User: The target is a phosphoribosyltransferase domain-containing protein from Betaproteobacteria.

Target sequence: MNFPQLLKLTDTLALKIKASGFQADAIVALTRGGWIPARLLSDGLGIRELLSIGLRYSDARRTDLVAYSLPDPMPTARKLLLVEDCLESGRSLQEAKRLLEAAGNEVRTASLYITRQTMTAPDYHVIAVATPPTFPWERPAPKP

Starting minibinder: GMSKEEFLEQALEFAVEYFKYKGKNSDDELVDFIVDLLEKAGKEFEVPEEITEDEVDEVVEKVRAQL

Here is the predicted structure of the unmutated complex.
């Protein structure tokens, strides 16, 4: 994908969120891929507070997610929009949502893309794809 | 990882495309977006070298020149 495509998809996502009537107090990016879409949504929705959560699997079997980055302080009693660029299974997004909800927040989830692997759809998405896109900031897939 | 030079080139291209897409805005919005992009996205993508104030200023001027 390229920057014009990213901008158009993010604008469409912002319109869907506005149409729902959900008025978030802050945006939470699920890093790393969520930061740029979240920053664009910050402008599109007029939400100035942008936070981030980083999760990774603790082992090669991909059984346990652990946070390597959390907001400090953790938000409480807020309306939060949790953003990712592309959902594969959606486990990381759901774990980030769980952590934020456990801290006493109301959370809605958004992603530009979902895939066939997505087990739980986010509250908002723009397009379903067979293969996750490569953003301009990411390296191309390794050669065979 | 992306080199600092590659990151600065991508950030410049992105900022130009963004402000062409949404239309010209205040200079404060342009500077705020570029600063966020270079400092915060650079950290998130683990760009290996710190970006200096002079490099930020240069990107700002280059974006202005293309809008």

All structures and binding outcomes here are computer predictions, not measurements.

What does the binder mutation E44→A do in round 1?

Expert: Predicted binding is essentially unchanged, so the starting design stays as the baseline. In the binder's second helix, E44 lies against target T31 and W35 and hydrogen-bonds to R32 through the backbone. Alanine loses that bond but keeps the packing, suggesting that a long acidic side chain is dispensable here.

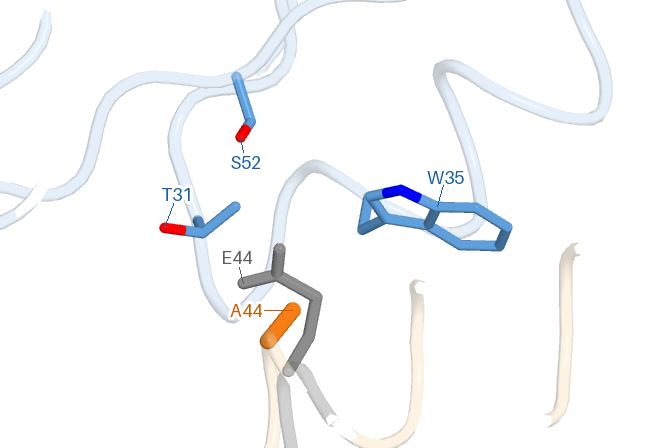
E44→A near target T31, W35 and S52, with the old side chain gray, the new one orange and target residues blue. Each close-up shows one of several predicted models, with close polar atoms joined by dashes; the text counts only contacts that most of the models share.

User: What about K22→R/F33→Y in round 2?

Expert: The pair is expected to reduce affinity sharply. In the baseline, binder K22 in the first helix forms a salt bridge with target D43, while binder F33 in the second rests on target R39 and L40. Arginine keeps the charge and tyrosine the ring, yet no reliable complex emerges. Their extra bulk may fit poorly, but neither can be singled out.

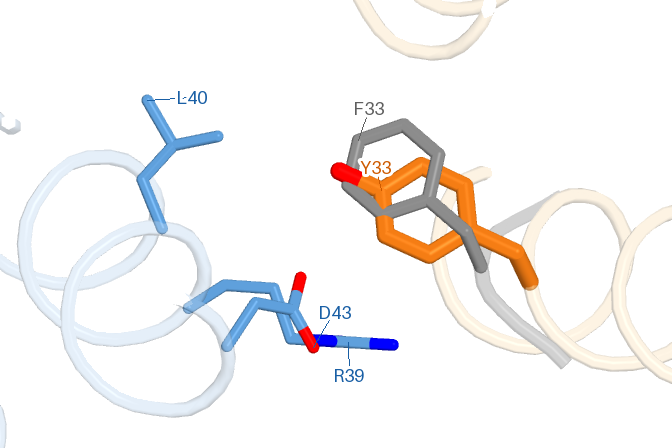
F33→Y with target R39, L40 and D43.

User: Round 3 is F7→P. How does it fare?

Expert: The modelled interaction gets much weaker, with no dependable binding arrangement. Binder F7 has no stable contact with the target, but it sits in the first helix. Proline lacks the backbone NH needed for helical hydrogen bonding, so it probably disturbs the binder's own structure.

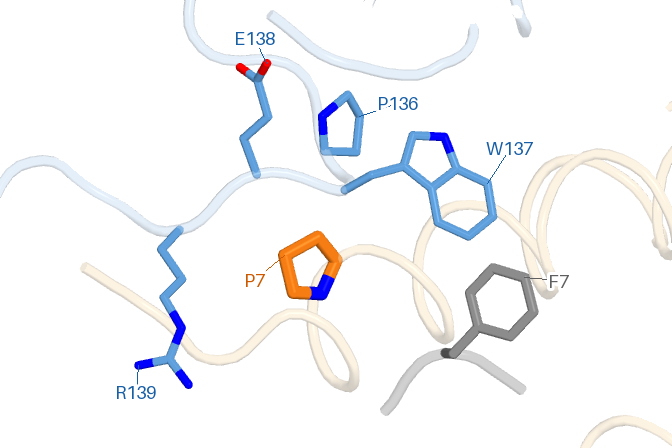
F7→P laid onto the baseline pose, near target P136, W137, E138 and R139.

User: And F33→L/L37→P in round 4?

Expert: These are predicted to weaken binding greatly, leaving the binder's placement uncertain. Both are in its second helix, where F33 covers target R39 and L40 and L37 only grazes target W35. Proline could distort the helix, and leucine may not replace the flat aromatic surface. Either could account for the loss.

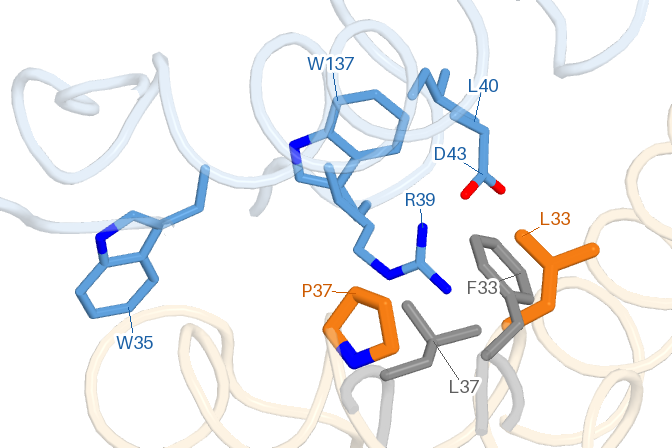
F33→L/L37→P with target W35, R39, L40, D43 and W137.

User: Round 5 tries G1→T. What happens?

Expert: Expected affinity stays about level, and glycine is retained. Neither residue makes a lasting target contact from the binder's N-terminal loop, so the added side chain seems to have little to work with.

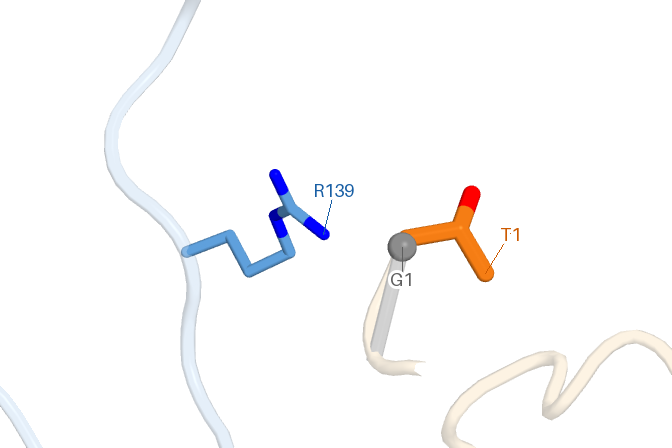
G1→T near target R139.

User: What does F14→S do in round 6?

Expert: Predicted binding falls steeply. From the first helix, binder F14 reaches a hydrophobic patch formed by target F3, L6, L7, I36 and L40. The serine variant has no convincing pose, plausibly because such a small, polar side chain cannot cover that greasy surface.

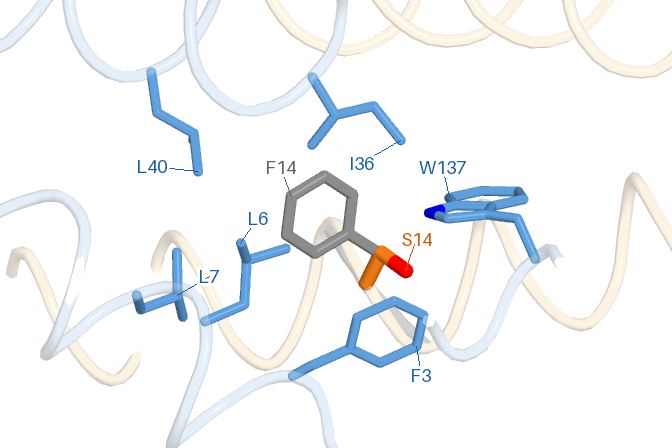
F14→S laid onto the baseline pose, with target F3, L6, L7, I36, L40 and W137.

User: How about E17→A/E44→K in round 7?

Expert: A large drop in affinity is expected, and the complex can no longer be placed reliably. Alanine shortens binder E17, which lies against target F3 from the first helix. Lysine reverses the charge at binder position 44, near target T31, W35 and the positive R32. Lost packing and repulsion are both possible causes.

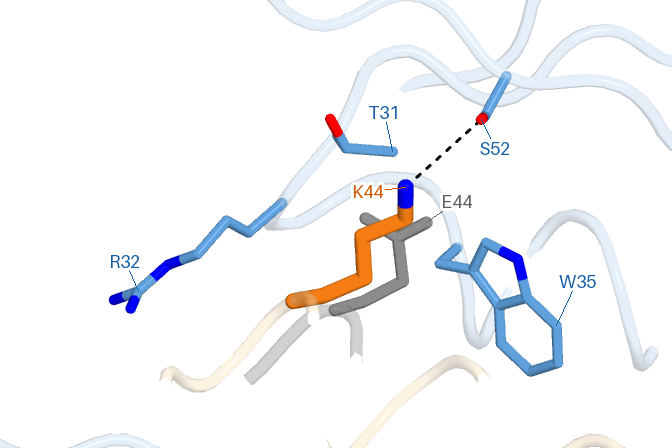
E44→K with target T31, R32, W35 and S52.

User: Round 8 pairs G1→E/D36→Q. What is the result?

Expert: The modelled interaction becomes far weaker, without a trustworthy pose. Binder G1 has no steady partner, whereas D36 in the second helix touches target W35 and forms a salt bridge with target R39. Neutral glutamine cannot keep that charge pairing, which makes it a suspect, though the added N-terminal acid may also contribute.

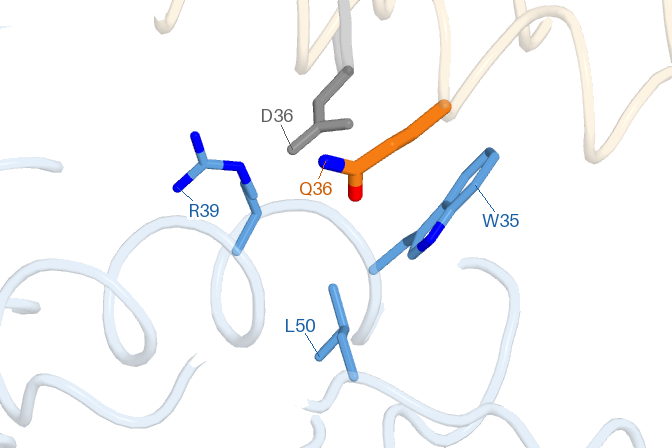
D36→Q with target W35, R39 and L50.

User: What about F14→L in round 9?

Expert: This mutation is expected to enhance affinity, and it joins the baseline. Binder L14 keeps target F3 and I36 but gives up the ring's contacts with L6, L7 and L40. Elsewhere, binder E44 gains hydrogen bonds to target T31 and S52. Perhaps a smaller side chain that is still hydrophobic lets the helices settle more comfortably. Touching more of the target is not necessarily an advantage.

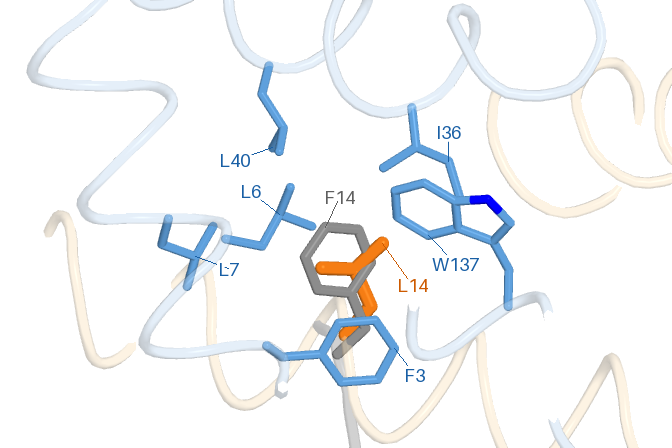
F14→L with target F3, L6, L7, I36, L40 and W137.

User: Round 10 adds Y18→F/D36→Q to that baseline. What follows?

Expert: Together they are predicted to weaken binding, so both are dropped. In the first helix, binder F18 still meets target L7, L40 and D43, but lacks the hydroxyl that bonded to D43. Binder Q36 replaces the salt bridge to target R39 with a hydrogen bond. Binder E44 also loses its new bonds, although K22 regains its salt bridge with target D43. The original polar pairings seem preferable, but their separate contributions are unknown.

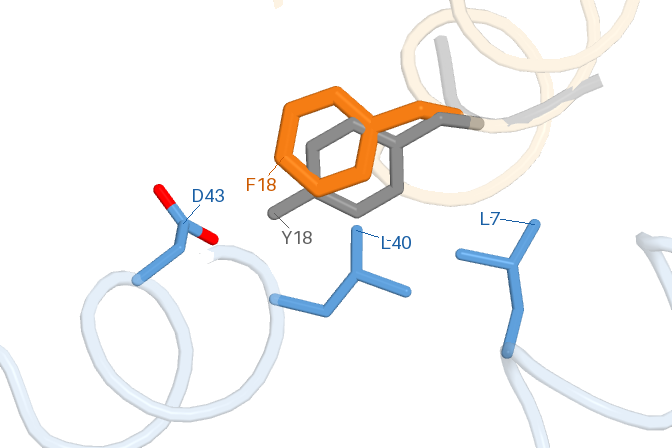
Y18→F with target L7, L40 and D43.

User: And E9→D in round 11?

Expert: The modelled interaction hardly changes, and E9 stays. This first-helix binder residue only brushes target A141. Aspartate keeps the charge and loses that faint contact, which evidently matters little.

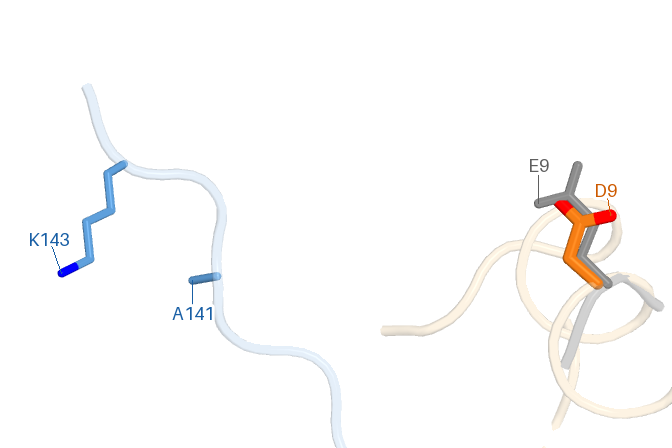
E9→D near target A141 and K143.

User: What does E17→L/K22→F do in round 12?

Expert: Expected affinity drops a long way, and no clear pose remains. In this baseline, binder E17 lies against target F3 and P4, while binder K22 just reaches target D43. Leucine might seem suited to the former pair, but phenylalanine offers the acid no complementary charge. Replacing both charged residues could also affect the helix itself, so the cause is unresolved.

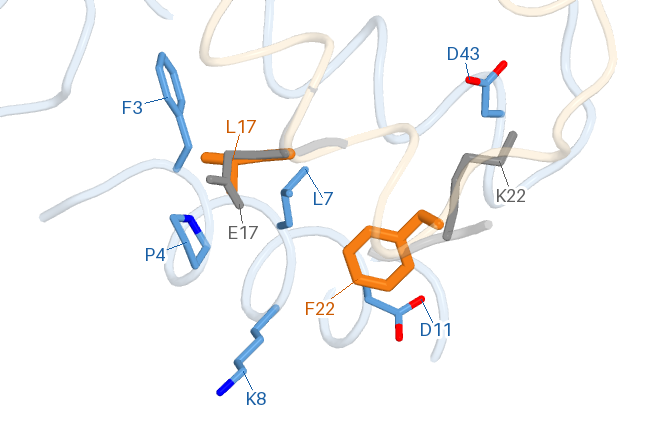
E17→L/K22→F laid onto the baseline pose, with target F3, P4, L7, K8, D11 and D43.

User: Round 13 is Q10→E/L14→F. How does it compare?

Expert: It is predicted to bind much more weakly. Binder F14 recovers its broad hydrophobic contacts, but leucine was already preferred there. One helical turn away, binder Q10 lightly touches target F3, P136, W137 and A141, whereas E10 skims F3, P136 and R139. Binder D36 also loses packing against target R39. A charge beside largely nonpolar residues may add to the cost of restoring the ring.

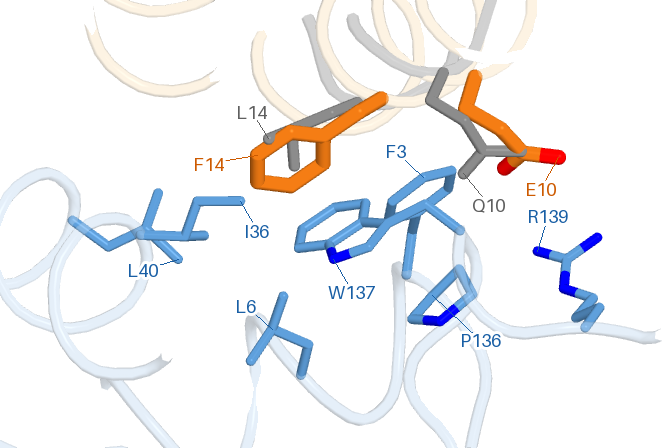
Q10→E/L14→F with target F3, L6, I36, L40, P136, W137 and R139.

User: What happens with L14→H/A41→E in round 14?

Expert: The modelled interaction weakens severely, and the binder adopts a different pose. Binder position 14 leaves target F3 and I36 for K8, L9, T12 and V126, hydrogen-bonding to T12. In the second helix, binder A41 sat against target W35, but E41 only glances off target N2. Both mutations bring polarity to nonpolar contacts, which may explain the move.

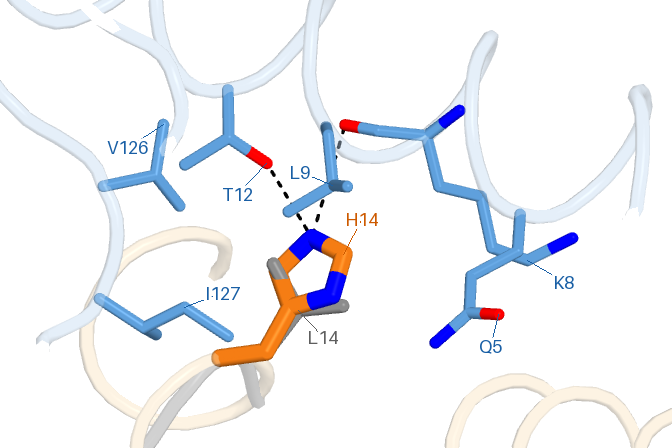
L14→H with the old binder laid onto the new pose, near target K8, L9, T12 and V126.

User: How does Y18→D fare in round 15?

Expert: It is expected to reduce affinity drastically, with no credible complex. Binder Y18 lays its ring against target L7 and L40 and hydrogen-bonds to target D43. Aspartate removes the ring and would bring a negative charge near that acid, probably spoiling both the packing and the polar match.

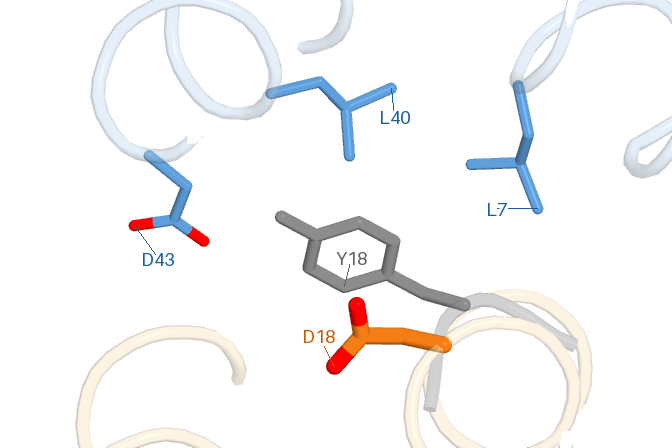
Y18→D laid onto the baseline pose, with target L7, L40 and D43.

User: And E17→D/E44→S in round 16?

Expert: Predicted binding gets weaker. Binder D17 still touches target F3 and P4. Binder S44 keeps target T31 and bonds to the R32 backbone, but loses W35 and the hydrogen bonds to T31 and S52. Binder D36 loses packing on target R39 as well. Both new residues favor helices less than glutamate does, which may compound the lost contacts.

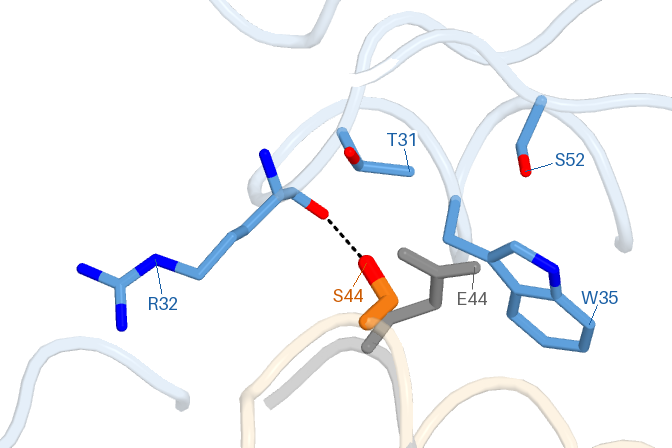
E44→S with target T31, R32, W35 and S52.

User: What about L14→M/D36→W in round 17?

Expert: These are predicted to weaken binding substantially, and the pose becomes unreliable. Methionine remains hydrophobic where binder L14 meets target F3 and I36. Tryptophan removes binder D36's salt bridge to target R39 and adds bulk beside target W35. That looks more disruptive, but the pair gives no verdict on methionine alone.

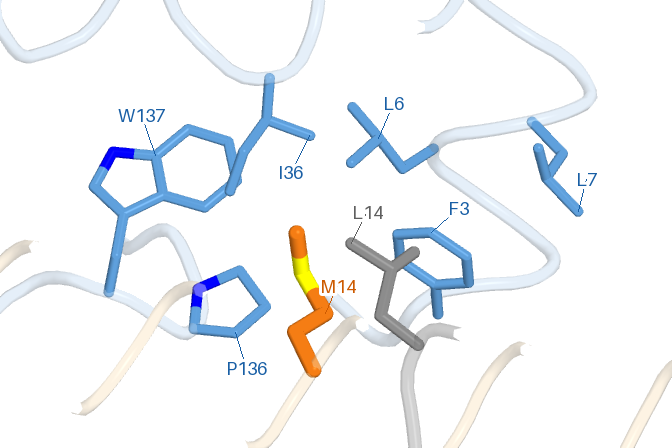
L14→M with target F3, L6, L7, I36, P136 and W137.

User: Round 18 combines Q10→M/E44→A. What does that give?

Expert: The modelled interaction gets stronger, and both mutations enter the baseline. Where binder Q10 made only glancing contacts, M10 packs against target F3 and W137, a natural setting for a flexible nonpolar chain. Binder A44 gives up the hydrogen bonds to target T31 and S52 but still touches T31 and W35. Alanine alone made little difference in round 1, which points toward methionine, though that comparison used an earlier baseline.

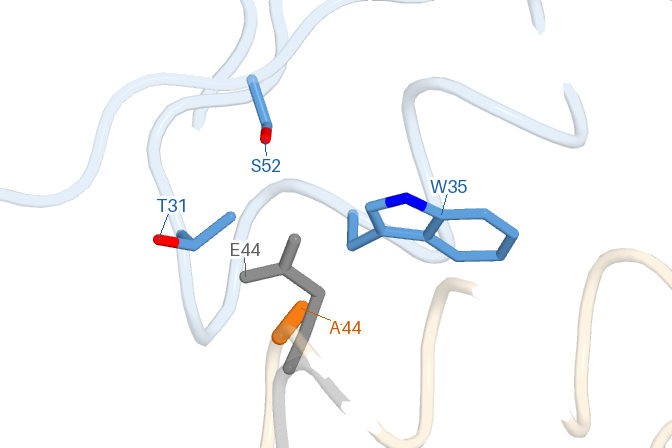
E44→A with target T31, W35 and S52.

User: What does M10→E do in round 19?

Expert: Affinity is expected to fall markedly, so methionine stays. Binder E10 loses the packing against target F3 and W137, keeping only light contact with F3 and P136. This single mutation supports the inference from round 13 that the aromatic patch suits a negative charge poorly.

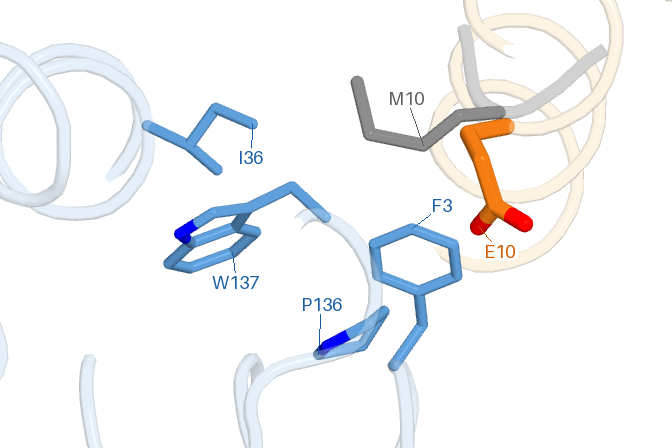
M10→E with target F3, I36, P136 and W137.

User: Which design is best overall, and what does this target want from a binder?

Expert: The round 18 design, carrying Q10→M/F14→L/E44→A, is predicted to bind far more strongly than the start, with a confidently modelled interface.

Final sequence: GMSKEEFLEMALELAVEYFKYKGKNSDDELVDFIVDLLEKAGKAFEVPEEITEDEVDEVVEKVRAQL

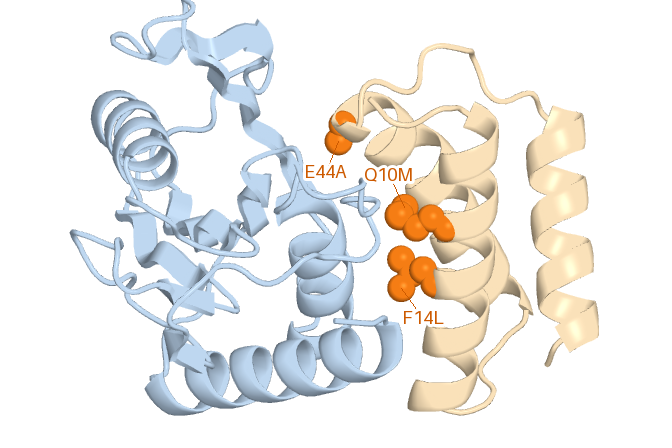
The whole final complex, with the target pale blue, the binder pale orange and side chains that differ from the start as orange spheres.

The predictions favor well-fitted hydrophobic side chains along the binder's first helix: methionine at 10 against target F3 and W137, and leucine at 14 against target F3 and I36. Binder Y18 supplies both a ring for target L7 and L40 and a hydroxyl for D43. Binder Y21 similarly meets target L7 and bonds to D11, though it was never varied.

On the second helix, the favored design keeps binder F33 against target R39 and L40, D36 paired with target R39, and A41 against target W35. Evidence for these, as for binder E17 and K22, comes only from paired mutations. Alanine suffices at binder position 44. Binder F45 against target R32, I36 and W137, and E46 paired with target R32 and R56, complete this side but are untested.

The predictions argue against glutamate at binder position 10, serine at 14, aspartate at 18 and proline within the helices, and they suggest caution about removing the acid at 36. Modest changes at the peripheral positions 1 and 9 offer little.